# Reshaping a nanobody against a lipocalin-like protein

The target is a lipocalin-like domain-containing protein from Saccharophagus degradans, possibly just one domain of it.

Target sequence: MGCTQKVPTDSAALIGEWRLKAITYSDGEFRQMESGNRVEFTSTDIMESIKGYGKRRYSYSREDNVLVLTSGADKVVWSILSQQQDVLSVETPIGVYQLVKH

The binding site consists mostly of strands, with some adjoining loops. It mixes nonpolar side chains such as I23, I50, V77 and V96 with tyrosines and charged residues such as E29, R56, E63 and E91.

The binder is a nanobody of 120 residues, with binding loops CDR1, CDR2 and CDR3.

Starting design: QVQLQESGGGLVQAGGSLRLSCAASGSTFSINAMGWYRQAPGKQRELVAHSGWFGGTYYADSVKGRFTISRDNAKNTVYLQMNSLKPEDTAVYYCNALVPIGGPFFEDYWGQGTQVTVSS

The predicted pose of the binder on its target:
């Protein structure tokens, strides 16, 4: 009786600019972020803009709720923990990003 | 600040199994993610499996269904159970740990590597 259909979450649902609202770190620290902190998705790339730290660009691919980001030889895994129309929680190497669609 | 020690590599026939272990020591409170990479001679290092602190898990397509990553947080140890091994799995396997260092940046820590050789 369970759902067996895997509907791929279209990368179009991710496309756009997301405000980084908060980060939860692995030690339990929670930090609300000021305006100006953003994550932008295109069909092929992710751009992180963190105030005071500059911008970082990756190409990415998606498989289910996992994003594999590449920058040169480096690979980075982001895992989507929850995705709603305007709210996205993503585990990154830094912590859990809480993103709100701009 | 973080030291990683791999074990469990060796020579095994195709179809066999191995279990790799990687124990972390030092400032392990700061580790956000651990994973396994491999590098065969003349090839680029590739991500094999990844385990995030909050439960995110990734496997390369070439190993899905055959390899399983797991963690024992009490021992600060990550494992890679490798089943149904193929000659194409022959490589040096490296443990990796990711530590945030501020903003969008993190630092990678690596073990020394352990050789896995799969004979046909």
């Amino acid at each position: 009786m369970g759902c067996t259909q895997k509907v791929p979450t279209d990368s179009a649902a991710l496309i756009g600019e997301w405000r980084l609202k908060a980060i939860t770190y692995s030690d339990g620290e929670f930090r609300q972020m000021e305006s100006g902190n953003r994550v932008e998705f295109t069909s092929t790339d992710i751009m992180e803009s963190i105030k005071g730290y500059g911008k970082r660009r990756y190409s990415y691919s998606r498989e289910d709720n996992v994003l594999v980001l590449t920058s040169g030889a480096d690979k980075v895994v982001w895992s989507i923990l929850s995705q709603q129309q305007d709210v996205l929680s993503v585990e990154t190497p830094i912590g859990v990003y809480q993103l709100v669609k701009h | 600040q973080v030291q990683l020690q791999e074990s469990g590599g060796g020579l095994v026939q195709a179809g066999g199994s191995l279990r790799l272990s990687c124990a972390a020591s030092g400032s392990t409170f700061s580790i956000n993610a651990m994973g396994w990479y491999r590098q065969a001679p003349g090839k680029q290092r590739e991500l094999v499996a990844h385990s995030g602190w909050f439960g995110g898990t990734y496997y390369a397509d070439s190993v899905k269904g055959r390899f399983t990553i797991s963690r024992d947080n009490a021992k600060n140890t990550v494992y890679l159970q490798m089943n149904s091994l193929k000659p194409e799995d022959t490589a040096v396997y490296y443990c990796n740990a990711l530590v945030p260092i501020g903003g969008p940046f993190f630092e990678d820590y690596w073990g020394q590597g352990t050789q896995v050789t799969v004979s046909s």

Numbering runs sequentially along each chain, without an antibody scheme. Every structure and binding effect here is computed, and none has been measured. Each candidate makes one or more changes to the parent, the best design so far, and is compared with it.

## G103E

Does G103E improve the fit with the target?

No, predicted binding worsens sharply. The parent's G103, in CDR3, only grazes target Y53 and I94. With glutamate there, no reliable bound structure emerges, so no new contacts can be read. A negative charge may be unwelcome near target D27 and E29, but that is an inference. The starting design remains the parent.

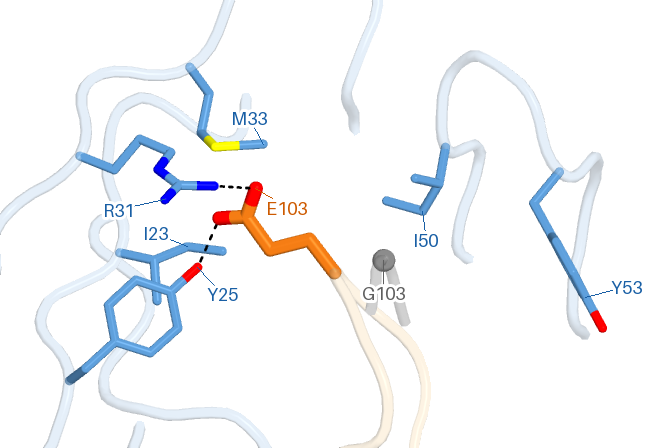
G103E near target Y25, R31 and Y53, with the old side chain gray, the new one orange and target residues blue. Dashes in these pictures mark polar contacts in a single prediction; the description keeps to bonds found in a majority of the models.

## P104F

I'm worried P104F might wreck binding. Should I be?

No, it is predicted to enhance it. In CDR3, proline rests against target I50 and Y53 and makes a backbone hydrogen bond to target R56. Phenylalanine keeps all of this and also reaches target L20, I23, M33 and Y97. The larger ring seems to fill a hydrophobic pocket that proline only begins to occupy. This candidate becomes the parent.

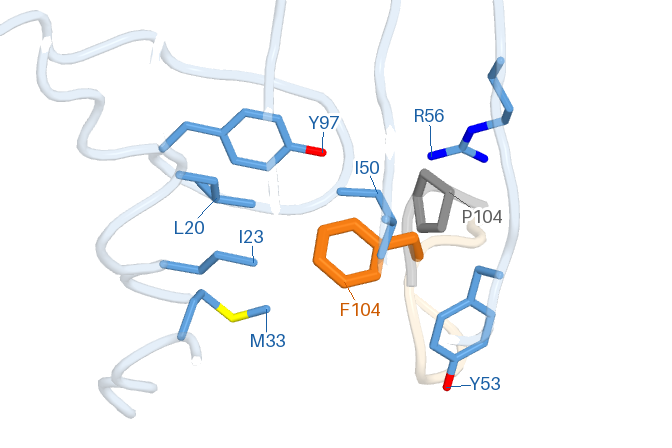
P104F among target L20, I23, M33, I50, Y53, R56 and Y97.

## N32L+G52N+G55N

Which way does N32L+G52N+G55N shift affinity?

Steeply downward, in the prediction. The parent's N32, in CDR1, hydrogen-bonds to target S26 and the backbone of the target's P93 loop, which a leucine side chain cannot do. The CDR2 glycines brush target E91, and asparagines might crowd that approach. The candidate has no trustworthy pose, and the three changes cannot be separated. All are dropped.

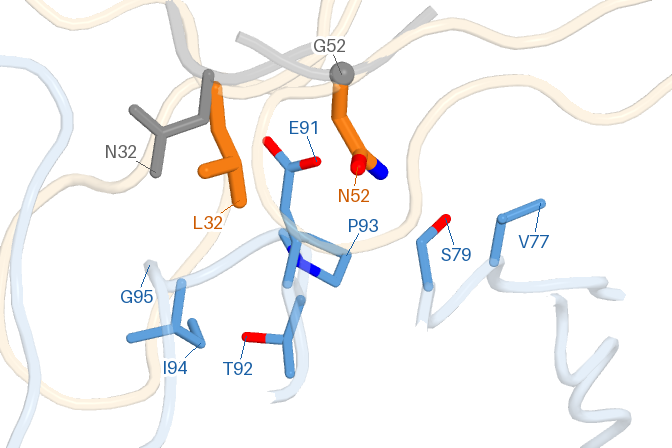
N32L and G52N laid onto the parent's pose, near target E91, P93 and I94.

## F54T+G103R

Does F54T+G103R make the interface more complementary?

Yes, modelled binding improves. In CDR2, F54 lies against target Y25, S26, E91 and V96, while threonine confines itself to E91, touching it and forming a hydrogen bond. In CDR3, arginine turns glycine's glancing contact into salt bridges with target D27 and E29, plus packing and a backbone hydrogen bond to target Y25. It does come near the positive target R31.

The pose also shifts. Binder Y37 meets target K75, and binder W53 gains target Y25 and E91, while some contacts from binder N32, G56 and Y58 disappear. Charge pairing is a plausible benefit, though neither change is tested alone. Both carry forward.

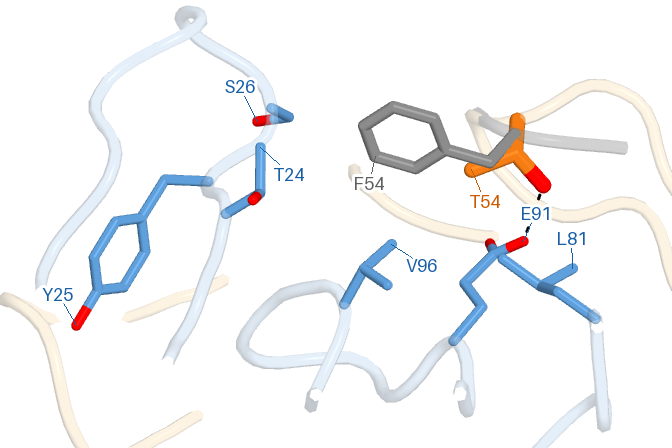
F54T beside target Y25, S26, E91 and V96.

## W53F

Should I worry that W53F will spoil binding?

No, binding is expected to strengthen. This CDR2 tryptophan covers target Y25, S26, E91, G95 and V96. Phenylalanine gives up Y25 but keeps the rest, including the backbone hydrogen bond to E91. The smaller ring may sit more comfortably, although the contacts alone do not explain the gain. F53 joins the parent.

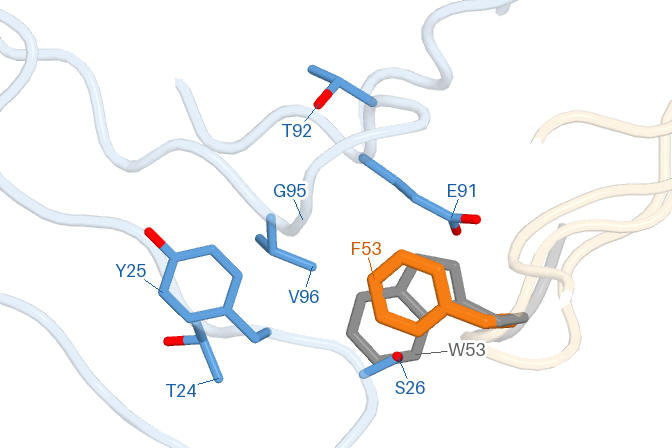
W53F beside target Y25, S26, E91, G95 and V96.

## G56N+F105G+D108A

In which direction does G56N+F105G+D108A move affinity?

Upward, according to the prediction. Binder G56 in CDR2 has no lasting contact, whereas asparagine hydrogen-bonds to target S79. In CDR3, F105G trades packing on target Y53 for light touches with target Y53, R56 and I94. D108A removes a negative charge pressed against target D74. The new hydrogen bond and the relief of repulsion could each help, but their shares are unknown. All three changes enter the parent.

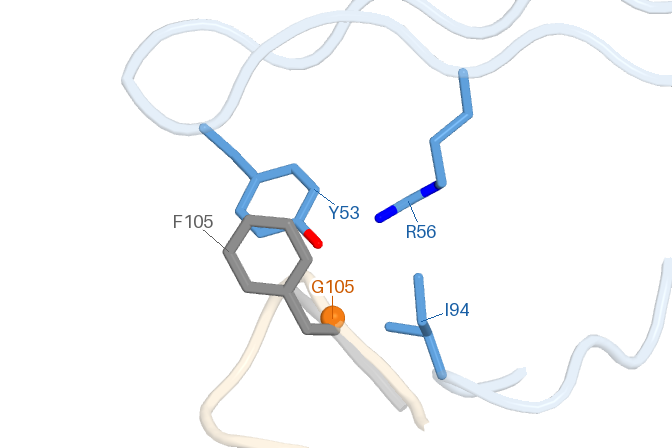
F105G near target Y53, R56 and I94.

## F53V

Does F53V give a better match to the target?

No, computed binding weakens. Valine retains the CDR2 phenylalanine's contacts with target S26, E91 and G95, but no longer reaches V96. Elsewhere, binder T54 and D61 gain backbone hydrogen bonds, though D61 also approaches the like-charged target E63. With tryptophan and valine both trailing phenylalanine, a medium-sized ring appears to suit this surface. The parent keeps F53.

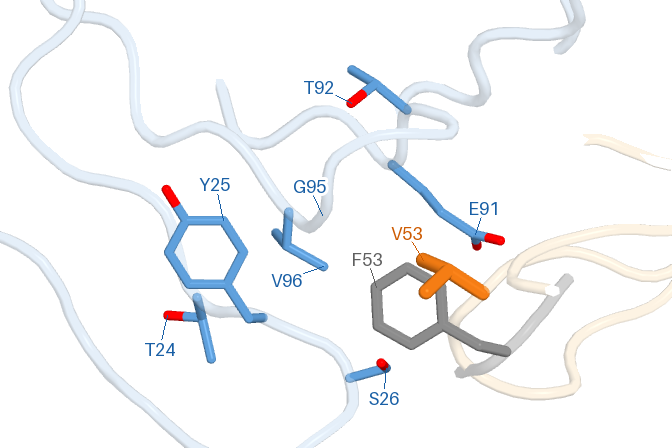
F53V beside target S26, E91, G95 and V96.

## Y58K+P100N

Could Y58K+P100N damage binding?

Yes, binding is predicted to worsen. Binder Y58, in CDR2, hydrogen-bonds to target E63 and lies against E63 and V66. Lysine touches target V66 and S79 but forms no salt bridge with E63, so a nearby opposite charge does not guarantee a pairing. In CDR3, P100N loses a faint contact with target P93.

Binder D61 moves against target E63, and binder R103 loses its backbone hydrogen bond to target Y25. Either change could be responsible, and neither is kept.

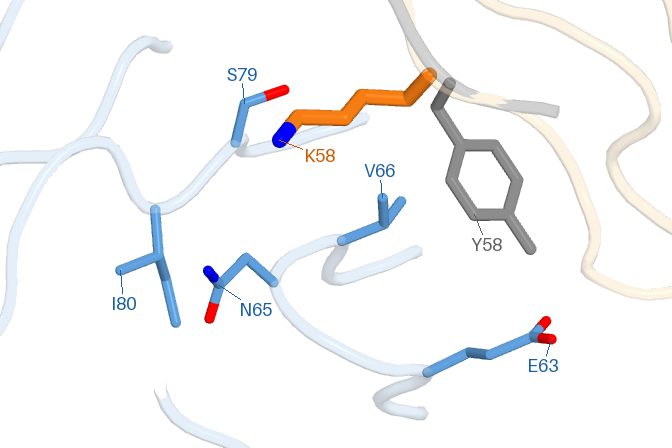
Y58K near target E63, V66 and S79.

## Y58F+F104M

Where does Y58F+F104M take affinity?

In neither direction; predicted affinity stays about level. Phenylalanine at binder position 58 loses the hydrogen bond to target E63 but preserves the packing on E63 and V66. Methionine at 104 gives up target R31 while still reaching I23, M33, I50 and Y53 and keeping the backbone bond to target R56. Unless the effects cancel, the tyrosine hydroxyl is dispensable and a long, flexible nonpolar chain can serve in the pocket. The parent stays.

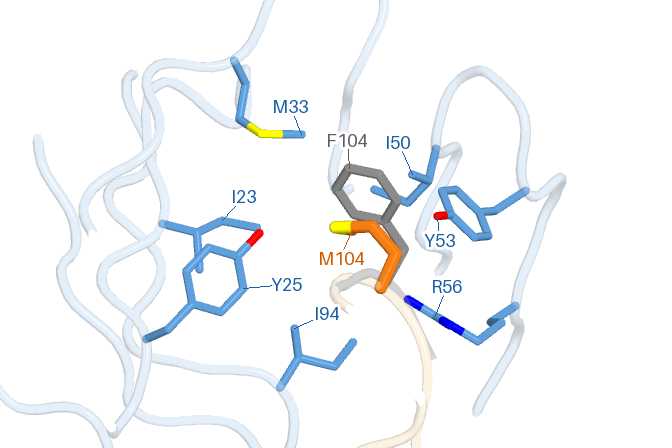
F104M among target I23, M33, I50, Y53 and R56.

## I101V+E107R

Does I101V+E107R improve complementarity?

No, modelled binding is essentially unchanged. One change shortens a nonpolar side chain and the other reverses a charge, but neither CDR3 position holds a steady contact with the target before or after. The pair is not adopted.

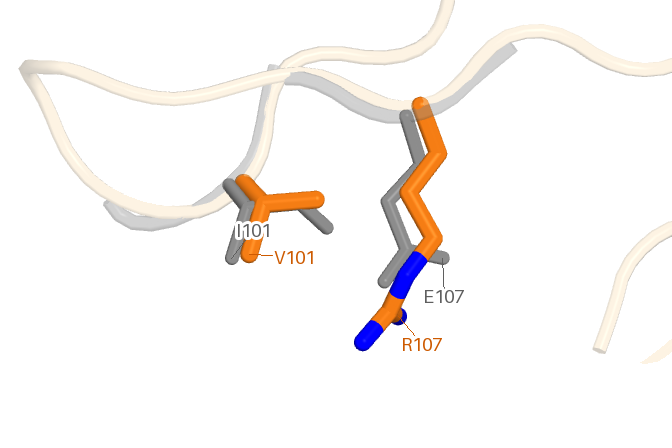
I101V and E107R, with no target residue close enough to draw.

## E107R

Is E107R on its own a threat to binding?

No, it is predicted to leave binding much as it is. Neither glutamate nor arginine at this CDR3 position engages the target consistently, so the charge reversal has no evident partner to act on. This also suggests that the previous candidate hides no large opposing effects. The parent keeps E107.

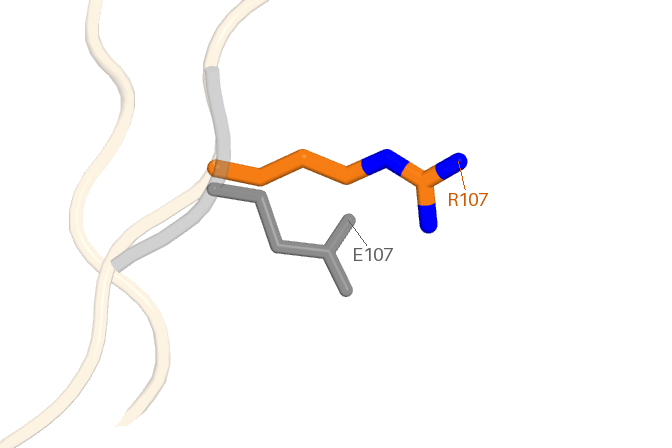
E107R, with no target residue within drawing range.

## H50L+F104I

Which way does H50L+F104I push affinity?

Far downward, as computed. Leucine at CDR2 position 50 touches target V77, as histidine does, although binder L47 loses its own contact there. Isoleucine at 104 retains target Y53 and the backbone bond to target R56, but loses I23, R31, M33 and I50.

Being hydrophobic is apparently not enough, as this short, branched chain lacks the reach of phenylalanine or methionine. The vacated pocket is a likely cause, though H50L may contribute. Both changes are discarded.

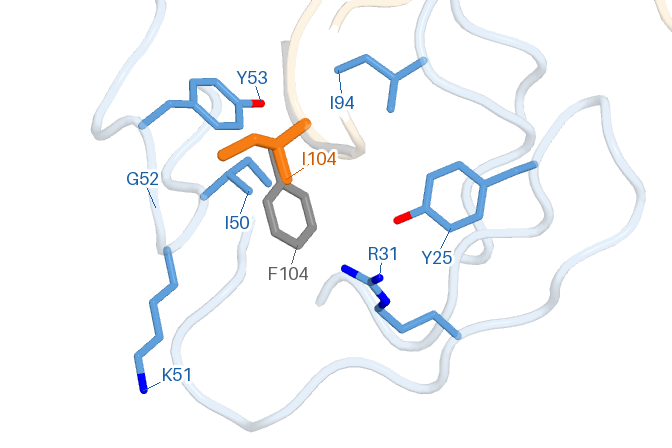
F104I near target Y25, R31, I50 and Y53.

## F53S+N56R+A108S

Does F53S+N56R+A108S help the two surfaces fit?

No, predicted binding declines. In CDR2, serine replaces the ring's broad coverage with a hydrogen bond to the backbone of target T92 and a contact with P93. Arginine at binder position 56 exchanges the hydrogen bond to target S79 for packing on L81. In CDR3, S108 sits closer against target D74 than alanine does.

Binder Y58 also loses packing on target E63, as does binder R103 on target E29. The decline fits the earlier cost of removing the ring at 53, but is not isolated to it. The parent stands.

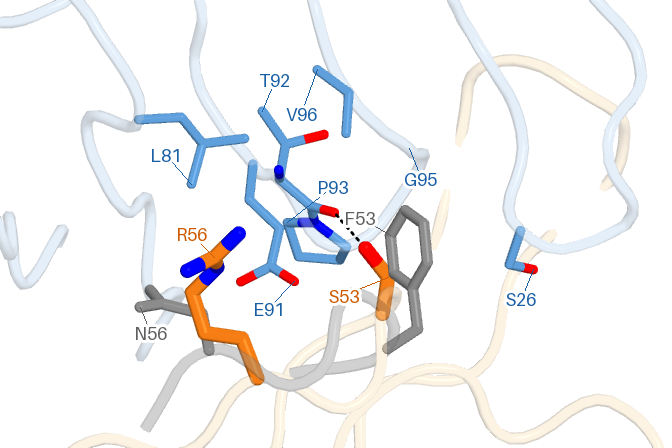
F53S and N56R near target S26, L81, E91, T92 and P93.

## F29I

I'm uneasy that F29I might hurt binding. Should I be?

No, expected binding hardly moves. This CDR1 position has no persistent target contact as either phenylalanine or isoleucine, and the swap keeps it nonpolar. The parent retains F29.

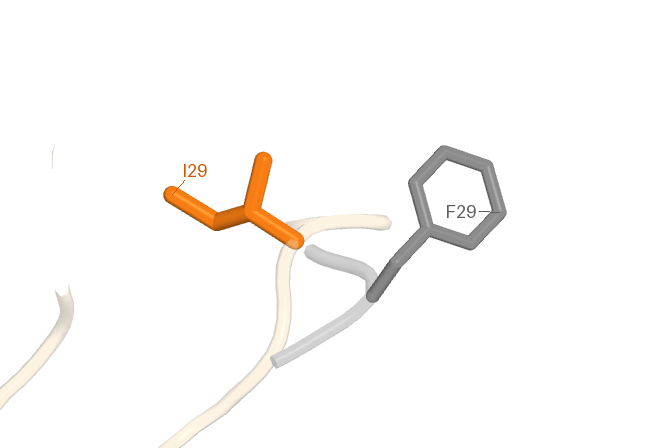
F29I, with no target residue near enough to show.

## F106V

In which direction does F106V shift affinity?

Neither; the predicted affinity is about the same. The CDR3 phenylalanine touches target Y58, V76, P93 and I94, and valine keeps only P93. Binder N32 gains packing on P93, while binder L47 loses target V77 and binder R103 loses packing on target E29. The contacts do not explain why so much can be given up so cheaply. F106 stays.

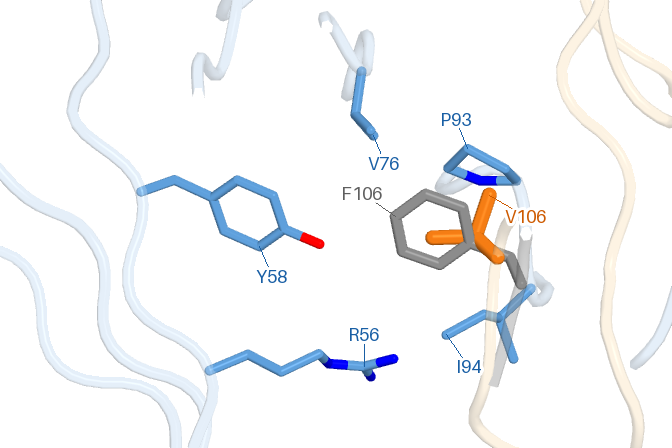
F106V near target Y58, V76, P93 and I94.

## N32R

Does N32R improve complementarity at the interface?

No, modelled binding becomes much worse. The CDR1 asparagine bridges target S26 and the backbone of P93. Arginine still hydrogen-bonds to S26 and rests against it, but loses the bond to P93. Binder R103 also loses its backbone bond to target Y25 and its packing on E29. A compact polar side chain seems to fit here, whereas a long, charged one may unsettle neighboring contacts. The change is rejected.

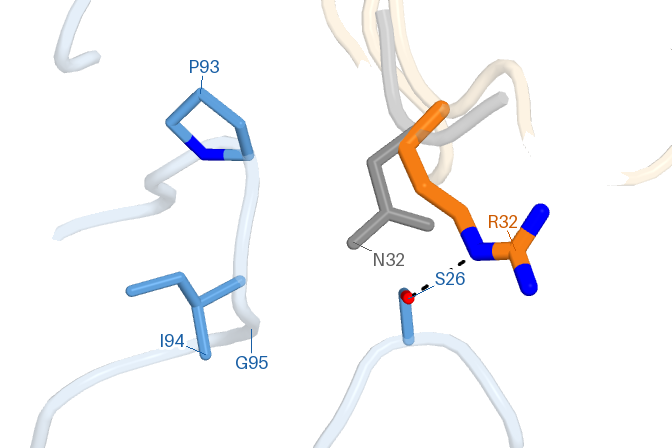
N32R near target S26, P93, I94 and G95.

## The resulting design

The best design is the candidate that introduces G56N+F105G+D108A. Relative to the start, it carries W53F+F54T+G56N+G103R+P104F+F105G+D108A. Its predicted binding is far better, and its interface is modelled with confidence.

Final sequence: QVQLQESGGGLVQAGGSLRLSCAASGSTFSINAMGWYRQAPGKQRELVAHSGFTGNTYYADSVKGRFTISRDNAKNTVYLQMNSLKPEDTAVYYCNALVPIGRFGFEAYWGQGTQVTVSS

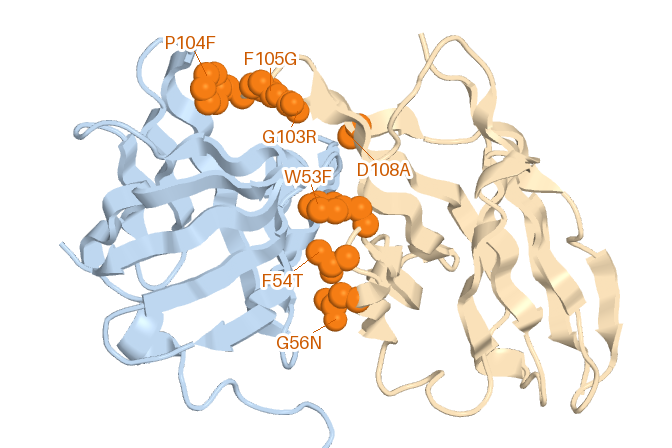
The whole final complex, with the target pale blue, the binder pale orange and side chains that differ from the start as orange spheres.

## What the target wants from a binder

The predictions favor a nonpolar side chain with good reach at binder position 104, filling the pocket of target I23, M33, I50 and Y53. Phenylalanine has the clearest support, and methionine appears tolerable. They also favor phenylalanine at binder position 53, extending to target V96, and asparagine at 32, linking target S26 to the P93 backbone.

Other preferences rest on combined changes. These are binder R103 facing target D27 and E29, binder T54 and N56 hydrogen-bonding to target E91 and S79, an aromatic ring at binder 58 over target V66, and no negative charge at binder 108 beside target D74.

The predictions argue against glutamate at binder position 103, arginine at 32 and valine at 53. Less directly, they disfavor serine at 53, lysine at 58 and isoleucine at 104. Binder positions 29, 101 and 107 are indifferent to the changes tried, and 106 accepts valine despite the ring's broad contact, so touching the target does not by itself make a side chain essential.